Student: The target is the ribosomal subunit interface protein from Candidatus Doudnabacteria, possibly just one domain: MNITIKTTNFKLTNAIREYVENKLKSLYRHSGKLQIARIELEFLETKHTGEKYRAEATVDAPHAVYRAESTMTDLYASIDTLIPKIVTQIEKNKEKSVSKNRKAQRELKAQQ

The starting nanobody, numbered sequentially along its chain, is: EVQLVESGGGLVQAGGSLRLSCVASGILISRNSMAWYRQPPGNERDWVATIGINYIAYADSVKGRFTVSRDNAKNTLYLQMNSLEPEDTATYYCWDVDSLIWGQGTLVTVSS

The two are predicted to dock like this:
Amino acid sequence: MNITIKTTNFKLTNAIREYVENKLKSLYRHSGKLQIARIELEFLETKHTGEKYRAEATVDAPHAVYRAESTMTDLYASIDTLIPKIVTQIEKNKEKSVSKNRKAQRELKAQQ
Amino acid sequence: EVQLVESGGGLVQAGGSLRLSCVASGILISRNSMAWYRQPPGNERDWVATIGINYIAYADSVKGRFTVSRDNAKNTLYLQMNSLEPEDTATYYCWDVDSLIWGQGTLVTVSS
């Protein structure tokens, strides 16, 4: 799986890169069909909301694109919260694919 | 093999307190981001709290009432729930962000 990480308004350190890559390795083990993961991390600062980190993931698979976003006061919290959002979409897509296969099988049997 | 076993759920009156436990095996919780989720009857799982290596984060609905902690010697994650409300009624799940494993859940029922 190819991983790209873009940061906005702060430096991409080796610690951050390794953290993101390790989380995506776990995701890849969960679904070995993931091809490309594009990660965007952004530091946000306003007088009203204070300091926050936005994390966004776009994950490509052969027949699906999964996208999640989280904004928290801690960068690692934002990254961690992305993971179950992507897992949920992968699992919903697996169920959808199984349902389509069962429907196709029933229709084939009905033609016999 | 990674296993997470939740316990401590039960029936409690509004305003009461409960402490949930999640005993982990096959991982060291001290090295992982661990989370609590809950699934109210007939609804999807909602994030409750996460304890990472260097941060703790809570959902707005539980801030000030719930406290997540861990005992590394016992390899156990805790959720202390105070000032419980009927809206807190749900099955509570332990989640390991790194291994993507859910526990089997423990039911909490808060009566008015």

Tutor: Every structure and binding outcome here is a computational prediction rather than a measurement.

Student: Does Leu100→Glu in the binder's CDR3 make a better binder?

Tutor: No, it is predicted to be far poorer. Leu100 rests against the target's His30 and Val87, whereas the glutamate design has no reliable pose. A charge probably suits this partly hydrophobic patch badly.

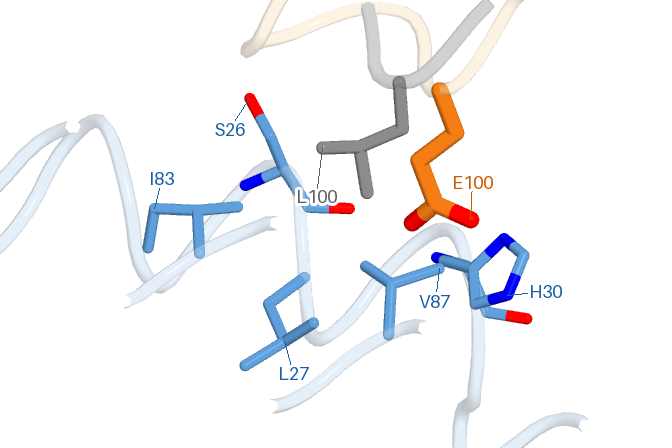
Leu100→Glu laid onto the earlier pose near target His30 and Val87, with the old side chain gray, the new orange and target residues blue. Only one of the repeated predictions is pictured each time, with dashes for its possible hydrogen bonds; some don't hold up in repeat predictions, and the text doesn't count them.

Student: Does Ser33→Arg in CDR1, with Tyr55→Arg in CDR2, bind more tightly than the current lead?

Tutor: No, the prediction is much weaker binding. Ser33 hydrogen-bonds to target Tyr19 and Asp80, while Tyr55 lies against Asp74, Tyr76 and Ala77 and also bonds to Asp80. With both arginines, no dependable pose emerges, and their effects cannot be separated.

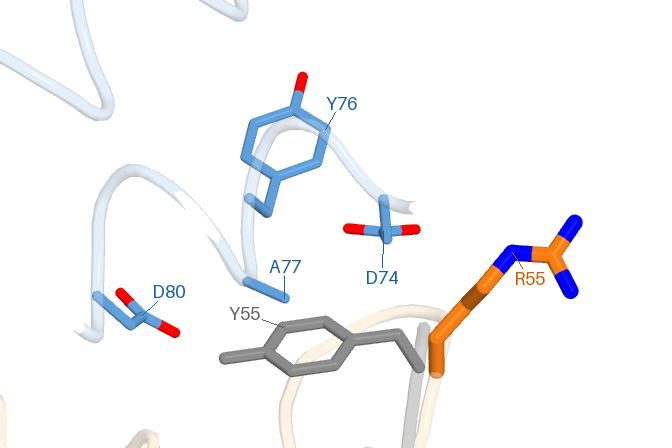
Tyr55→Arg laid onto the earlier pose, with target Asp74, Tyr76, Ala77 and Asp80.

Student: Is Ser33→Ala with Ala57→Arg a gain, a loss or neutral?

Tutor: A predicted loss. In CDR2, Arg57 turns a glancing contact with target Ala77 into packing, and adds a hydrogen bond to Thr73 and a salt bridge to Asp74. But Ala33 has no hydroxyl for Tyr19 and Asp80, which may cost more than the arginine supplies.

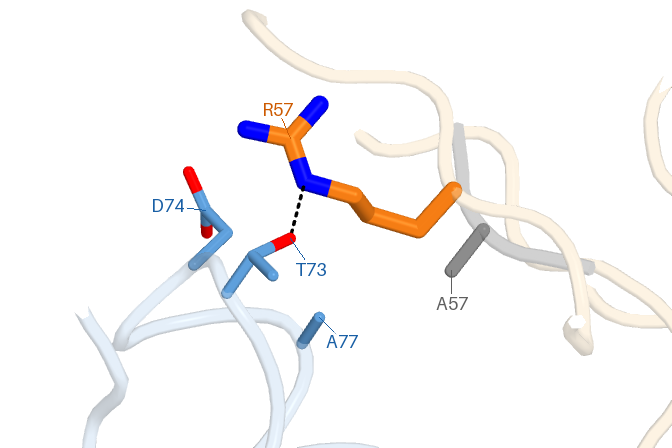
Ala57→Arg beside target Thr73, Asp74 and Ala77.

Student: Does Ser33→Asp compromise binding?

Tutor: Yes, severely in the prediction, and the complex cannot be placed with confidence. Replacing the serine's hydrogen bond to target Asp80 with a second carboxylate probably sets two negative charges against each other.

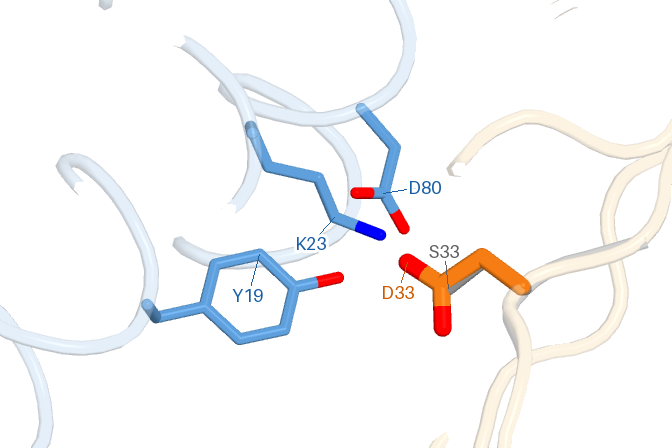
Ser33→Asp laid onto the earlier pose, with target Tyr19, Lys23 and Asp80.

Student: Tighter or looser after Ser33→Gly with Trp95→Phe?

Tutor: Tighter, as modelled, so this becomes the current lead. Gly33 gives up the serine's hydrogen bonds, and Phe95 in CDR3 sits against target Pro84 as tryptophan did. Binder Leu100 trades Val87 for Ile83, and Val97 leaves Lys23. The contacts do not clearly explain the gain.

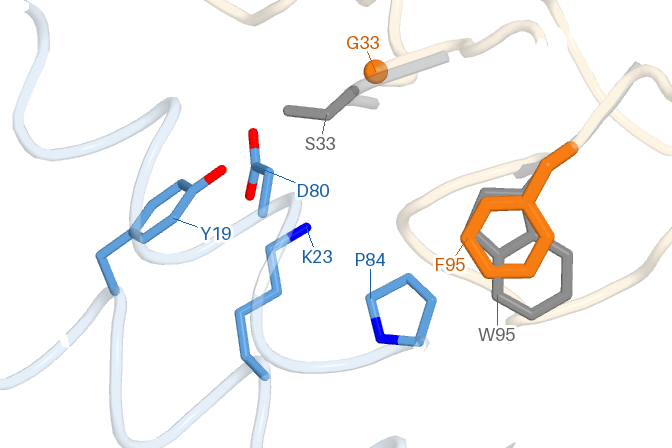
Ser33→Gly and Trp95→Phe, with target Tyr19, Lys23, Asp80 and Pro84.

Student: Is the design with Ile53→Pro in CDR2 a better binder?

Tutor: No, it is expected to be poorer. Neither residue makes lasting contact with the target, yet the pose shifts. Proline restricts the backbone, so it may reshape the loop that carries Tyr55.

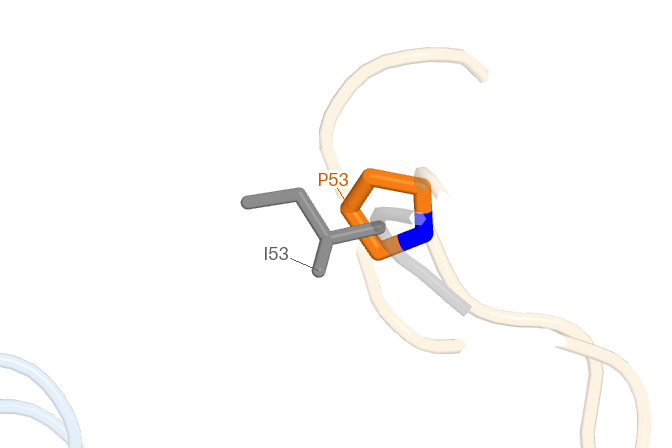
Ile53→Pro, with no target residue close enough to draw.

Student: Does Gly33→Ser bind more tightly than the current lead?

Tutor: Yes, more tightly by prediction, and it takes over as the current lead. The hydrogen bonds to target Tyr19 and Asp80 return, and Leu100 moves from Ile83 back to Val87. Only Trp95→Phe now differs from the start, so that edit earns credit for the earlier gain. Perhaps the smaller ring fits better against Pro84.

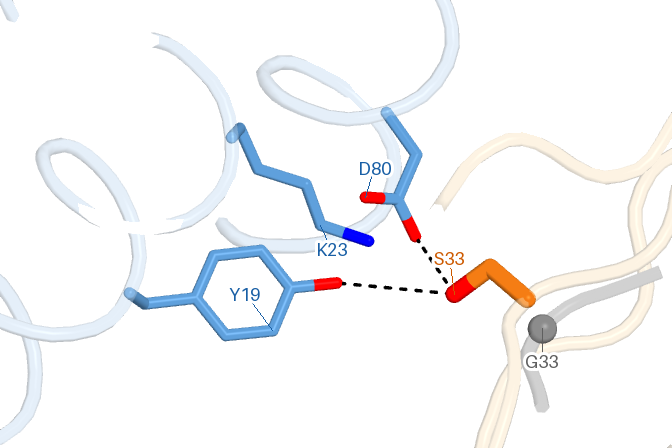
Gly33→Ser beside target Tyr19, Lys23 and Asp80.

Student: How would you label Ala57→Gly with Asp98→Asn: gain, loss or neutral?

Tutor: A large computed loss. In CDR3, Asn98 keeps the backbone hydrogen bond to target Ser26, but the salt bridge to Lys23 becomes an ordinary hydrogen bond. Gly57 loses a faint contact with Ala77. The missing charge is a plausible cause, though glycine could also loosen CDR2.

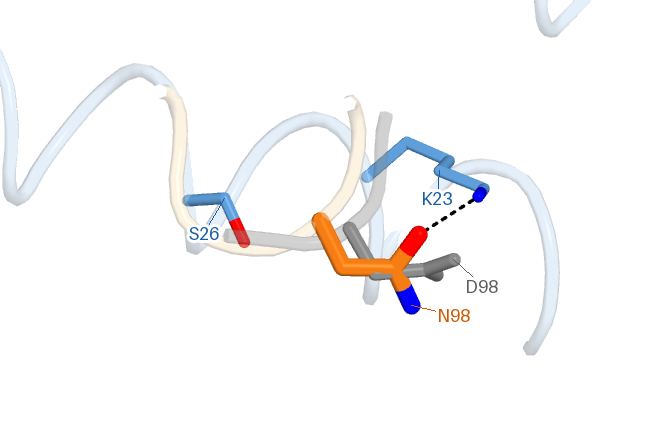
Asp98→Asn beside target Lys23 and Ser26.

Student: Does Tyr55→Ser with Leu100→Val compromise binding?

Tutor: Yes, it is predicted to suffer badly. Of the tyrosine's target partners, Ser55 keeps only Ala77, and both it and Ser33 lack their bond to Asp80. Leu100 in the current lead touches Ser26, Leu27, His30 and Val87, but valine reaches only Ser26 and His30. Both side chains may simply be too short.

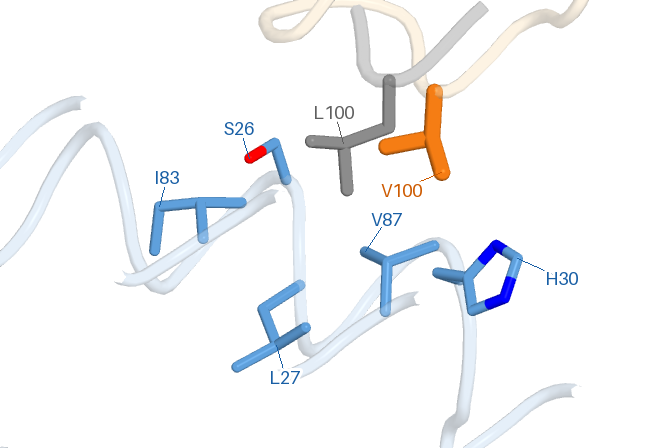
Leu100→Val with target Ser26, Leu27, His30, Ile83 and Val87.

Student: Tighter or looser with Ser33→Pro and Asp98→Tyr?

Tutor: Much looser, according to the prediction. Pro33 leans on target Asp80 without the serine's hydrogen bonds. Tyr98 only grazes Lys23 and Ser26, losing both the salt bridge and the backbone bond. Two polar anchors go together, so either could be responsible.

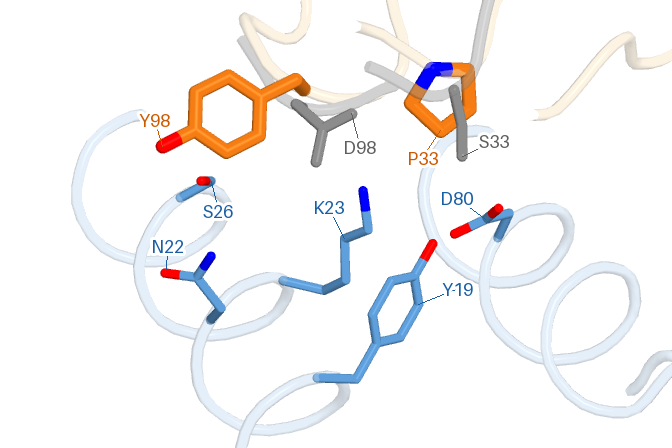
Ser33→Pro and Asp98→Tyr, with target Tyr19, Lys23, Ser26 and Asp80.

Student: Does Leu100→Tyr give a better binder?

Tutor: No, a far poorer one is predicted. Tyrosine keeps the leucine's partners, adds target Ile83 and hydrogen-bonds to the backbone of Lys23 and Leu27, while binder Trp47 loses Thr81. Those contacts hardly explain such a drop. Possibly the ring is too bulky for this spot between helices.

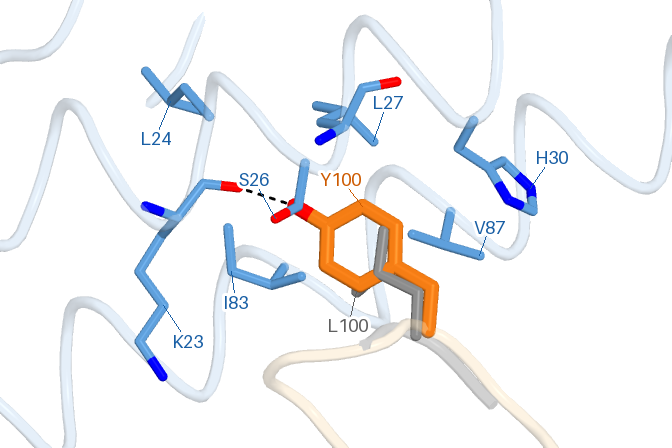
Leu100→Tyr among target Lys23, Ser26, Leu27, His30, Ile83 and Val87.

Student: Does Asn54→Arg in CDR2, with Leu100→Glu, bind more tightly?

Tutor: No, far less tightly as computed. Arg54 reaches target Tyr76, where asparagine had no stable contact. Glu100 bonds to Ser26 and pairs with Arg29, but leaves Leu27. Elsewhere, binder Glu44 loses its salt bridge to Lys92, Trp47 loses Thr81, and Asp98 loses its backbone bond to Ser26. Glutamate also fared badly alone, making it the likelier cause.

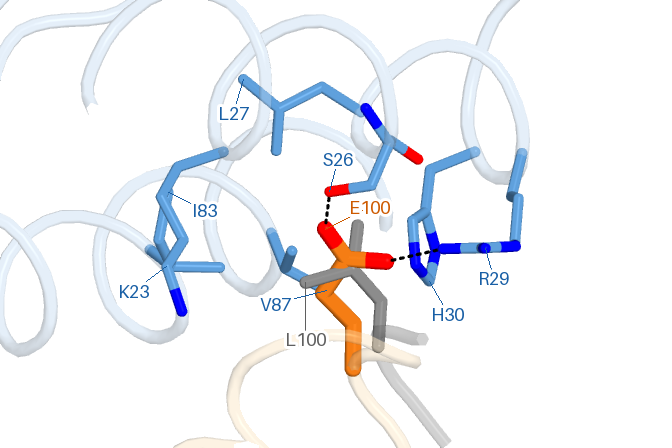
Leu100→Glu with target Ser26, Arg29, His30, Ile83 and Val87.

Student: Gain, loss or neutral for Tyr55→Lys?

Tutor: A heavy predicted loss, with no trustworthy pose. Target Asp74 and Asp80 might seem to invite a positive charge, but a flexible lysine probably cannot replace a broad ring that both covers this surface and hydrogen-bonds to Asp80.

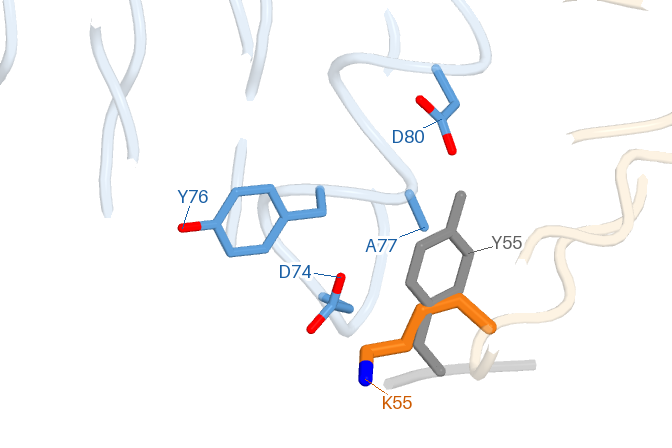
Tyr55→Lys laid onto the earlier pose, with target Asp74, Tyr76, Ala77 and Asp80.

Student: Does Leu100→Gln compromise binding?

Tutor: Yes, greatly, in the model. Glutamine retains only target Ser26, losing Leu27, His30 and Val87, although binder Ser99 gains a backbone hydrogen bond to Arg29. Since glutamine is uncharged, polarity alone seems enough to cause trouble here.

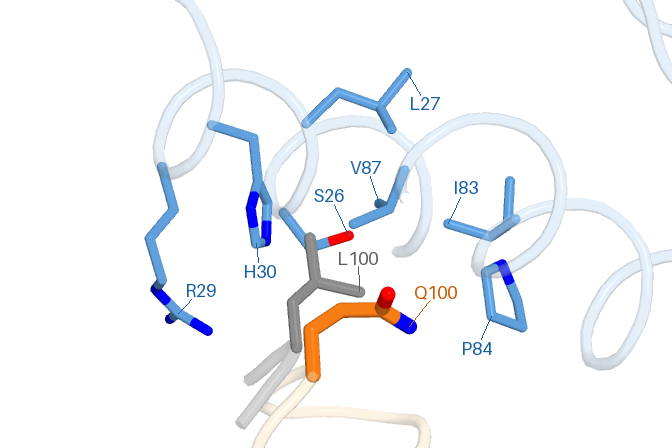
Leu100→Gln with target Ser26, Leu27, Arg29, His30 and Val87.

Student: Tighter or looser after Tyr55→Arg with Leu100→Ile?

Tutor: Predicted to be far looser. Arg55 forms salt bridges with target Asp74 and Asp80 and still touches Tyr76, but loses Ala77, and Ser33 loses its bond to Asp80. Ile100 exchanges Leu27 for Ile83. The lysine result points toward position 55, though this pair cannot settle it.

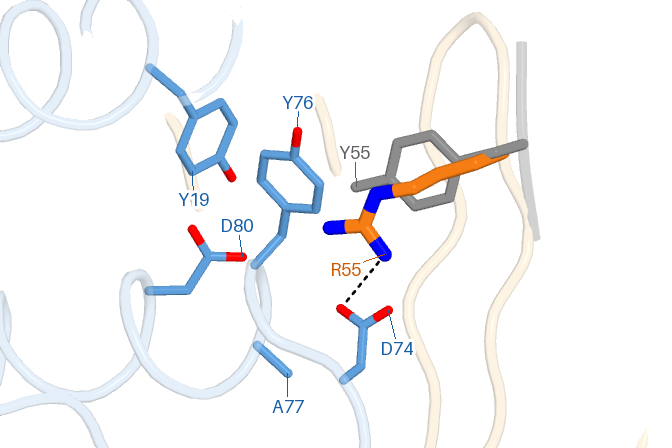
Tyr55→Arg, the old binder laid onto the new pose, with target Asp74, Tyr76, Ala77 and Asp80.

Student: Is the design with Asn32→Asp in CDR1 a better binder?

Tutor: No, they are predicted to be on par, so the current lead stays. Neither side chain holds a contact with the target, which probably explains why the added charge matters little.

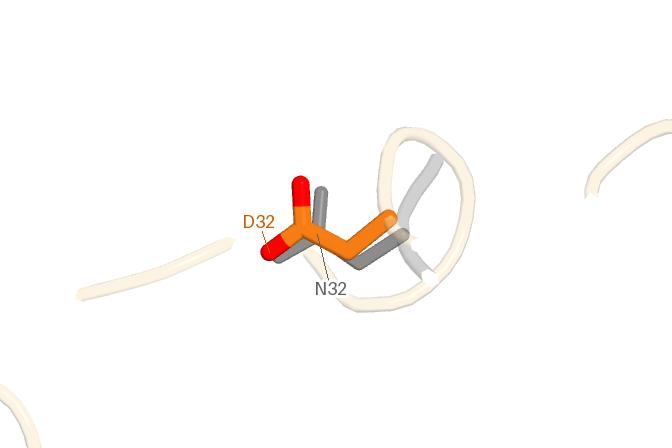
Asn32→Asp, with no target residue near enough to draw.

Student: Does Leu100→Ile alone bind more tightly?

Tutor: Yes, tighter binding is predicted, and this becomes the current lead. Isoleucine keeps target Ser26, Leu27, His30 and Val87 and adds Ile83, though binder Trp47 loses Thr81. It is as large and hydrophobic as leucine, and its different branching seems to fit better. This also implicates Tyr55→Arg in the earlier paired loss.

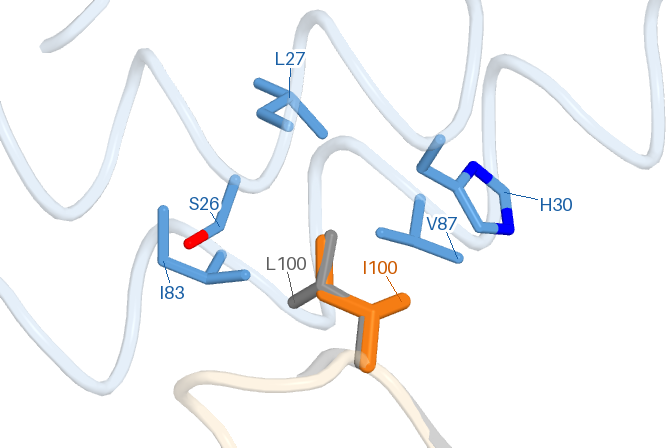
Leu100→Ile among target Ser26, Leu27, His30, Ile83 and Val87.

Student: Is Phe95→Ile a gain, a loss or neutral?

Tutor: A large modelled loss. Ile95 no longer meets target Pro84, and Ile100 loses Ser26 and Leu27, despite a new backbone hydrogen bond from binder Ser99 to His30. An aromatic face appears to suit the proline and may help seat the rest of CDR3.

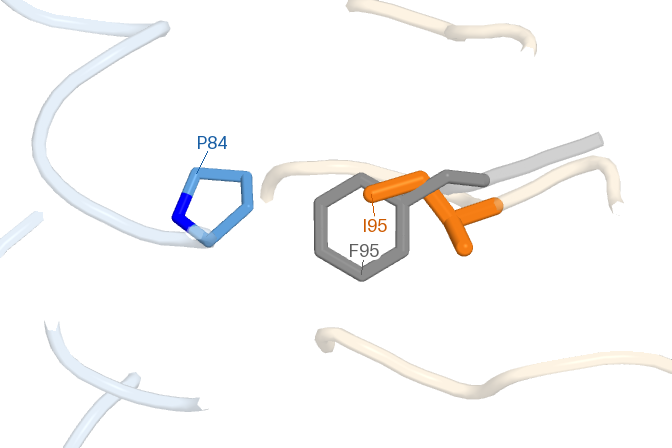
Phe95→Ile near target Pro84.

Student: Which design is best overall?

Tutor: The one carrying Trp95→Phe and Leu100→Ile. It has a confidently modelled interface and is predicted to bind far better than the start: EVQLVESGGGLVQAGGSLRLSCVASGILISRNSMAWYRQPPGNERDWVATIGINYIAYADSVKGRFTVSRDNAKNTLYLQMNSLEPEDTATYYCFDVDSIIWGQGTLVTVSS

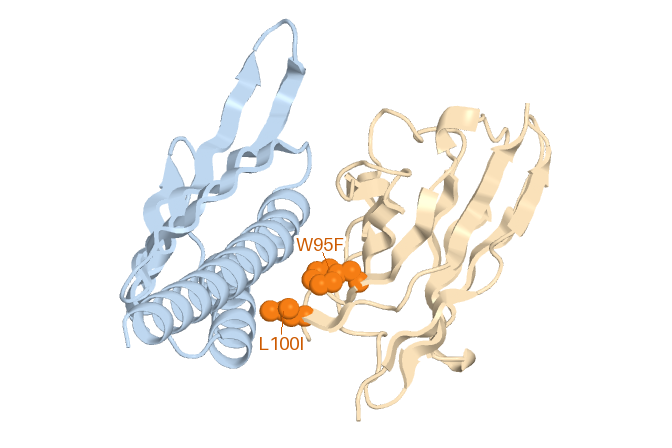
The final complex, with the target pale blue, the binder pale orange and the side chains that differ from the start as orange spheres.

Student: What does this target want from a binder?

Tutor: The predictions favor hydrophobic packing on its helices, flanked by well-placed polar groups. Binder position 100 prefers a medium aliphatic side chain, best isoleucine, against target Leu27, His30, Ile83 and Val87. Position 95 prefers phenylalanine on Pro84. Position 33 favors serine's small hydroxyl, which finally bonds to Tyr19, Lys23 and Asp80, and position 55 favors tyrosine, covering Asp74, Tyr76 and Ala77 while bonding to Asp80.

Asp98 seems worth keeping for its salt bridge to Lys23, though it is only ever edited alongside another residue. Binder Tyr37, Trp47 and Val97 add untested packing on Pro84, Met72 and Ile83 respectively.

The predictions argue against polar or bulky residues at 100, an acid at 33, positive charges at 55, proline at 53 and losing the ring at 95. New salt bridges do not rescue any design here that gives up an existing anchor.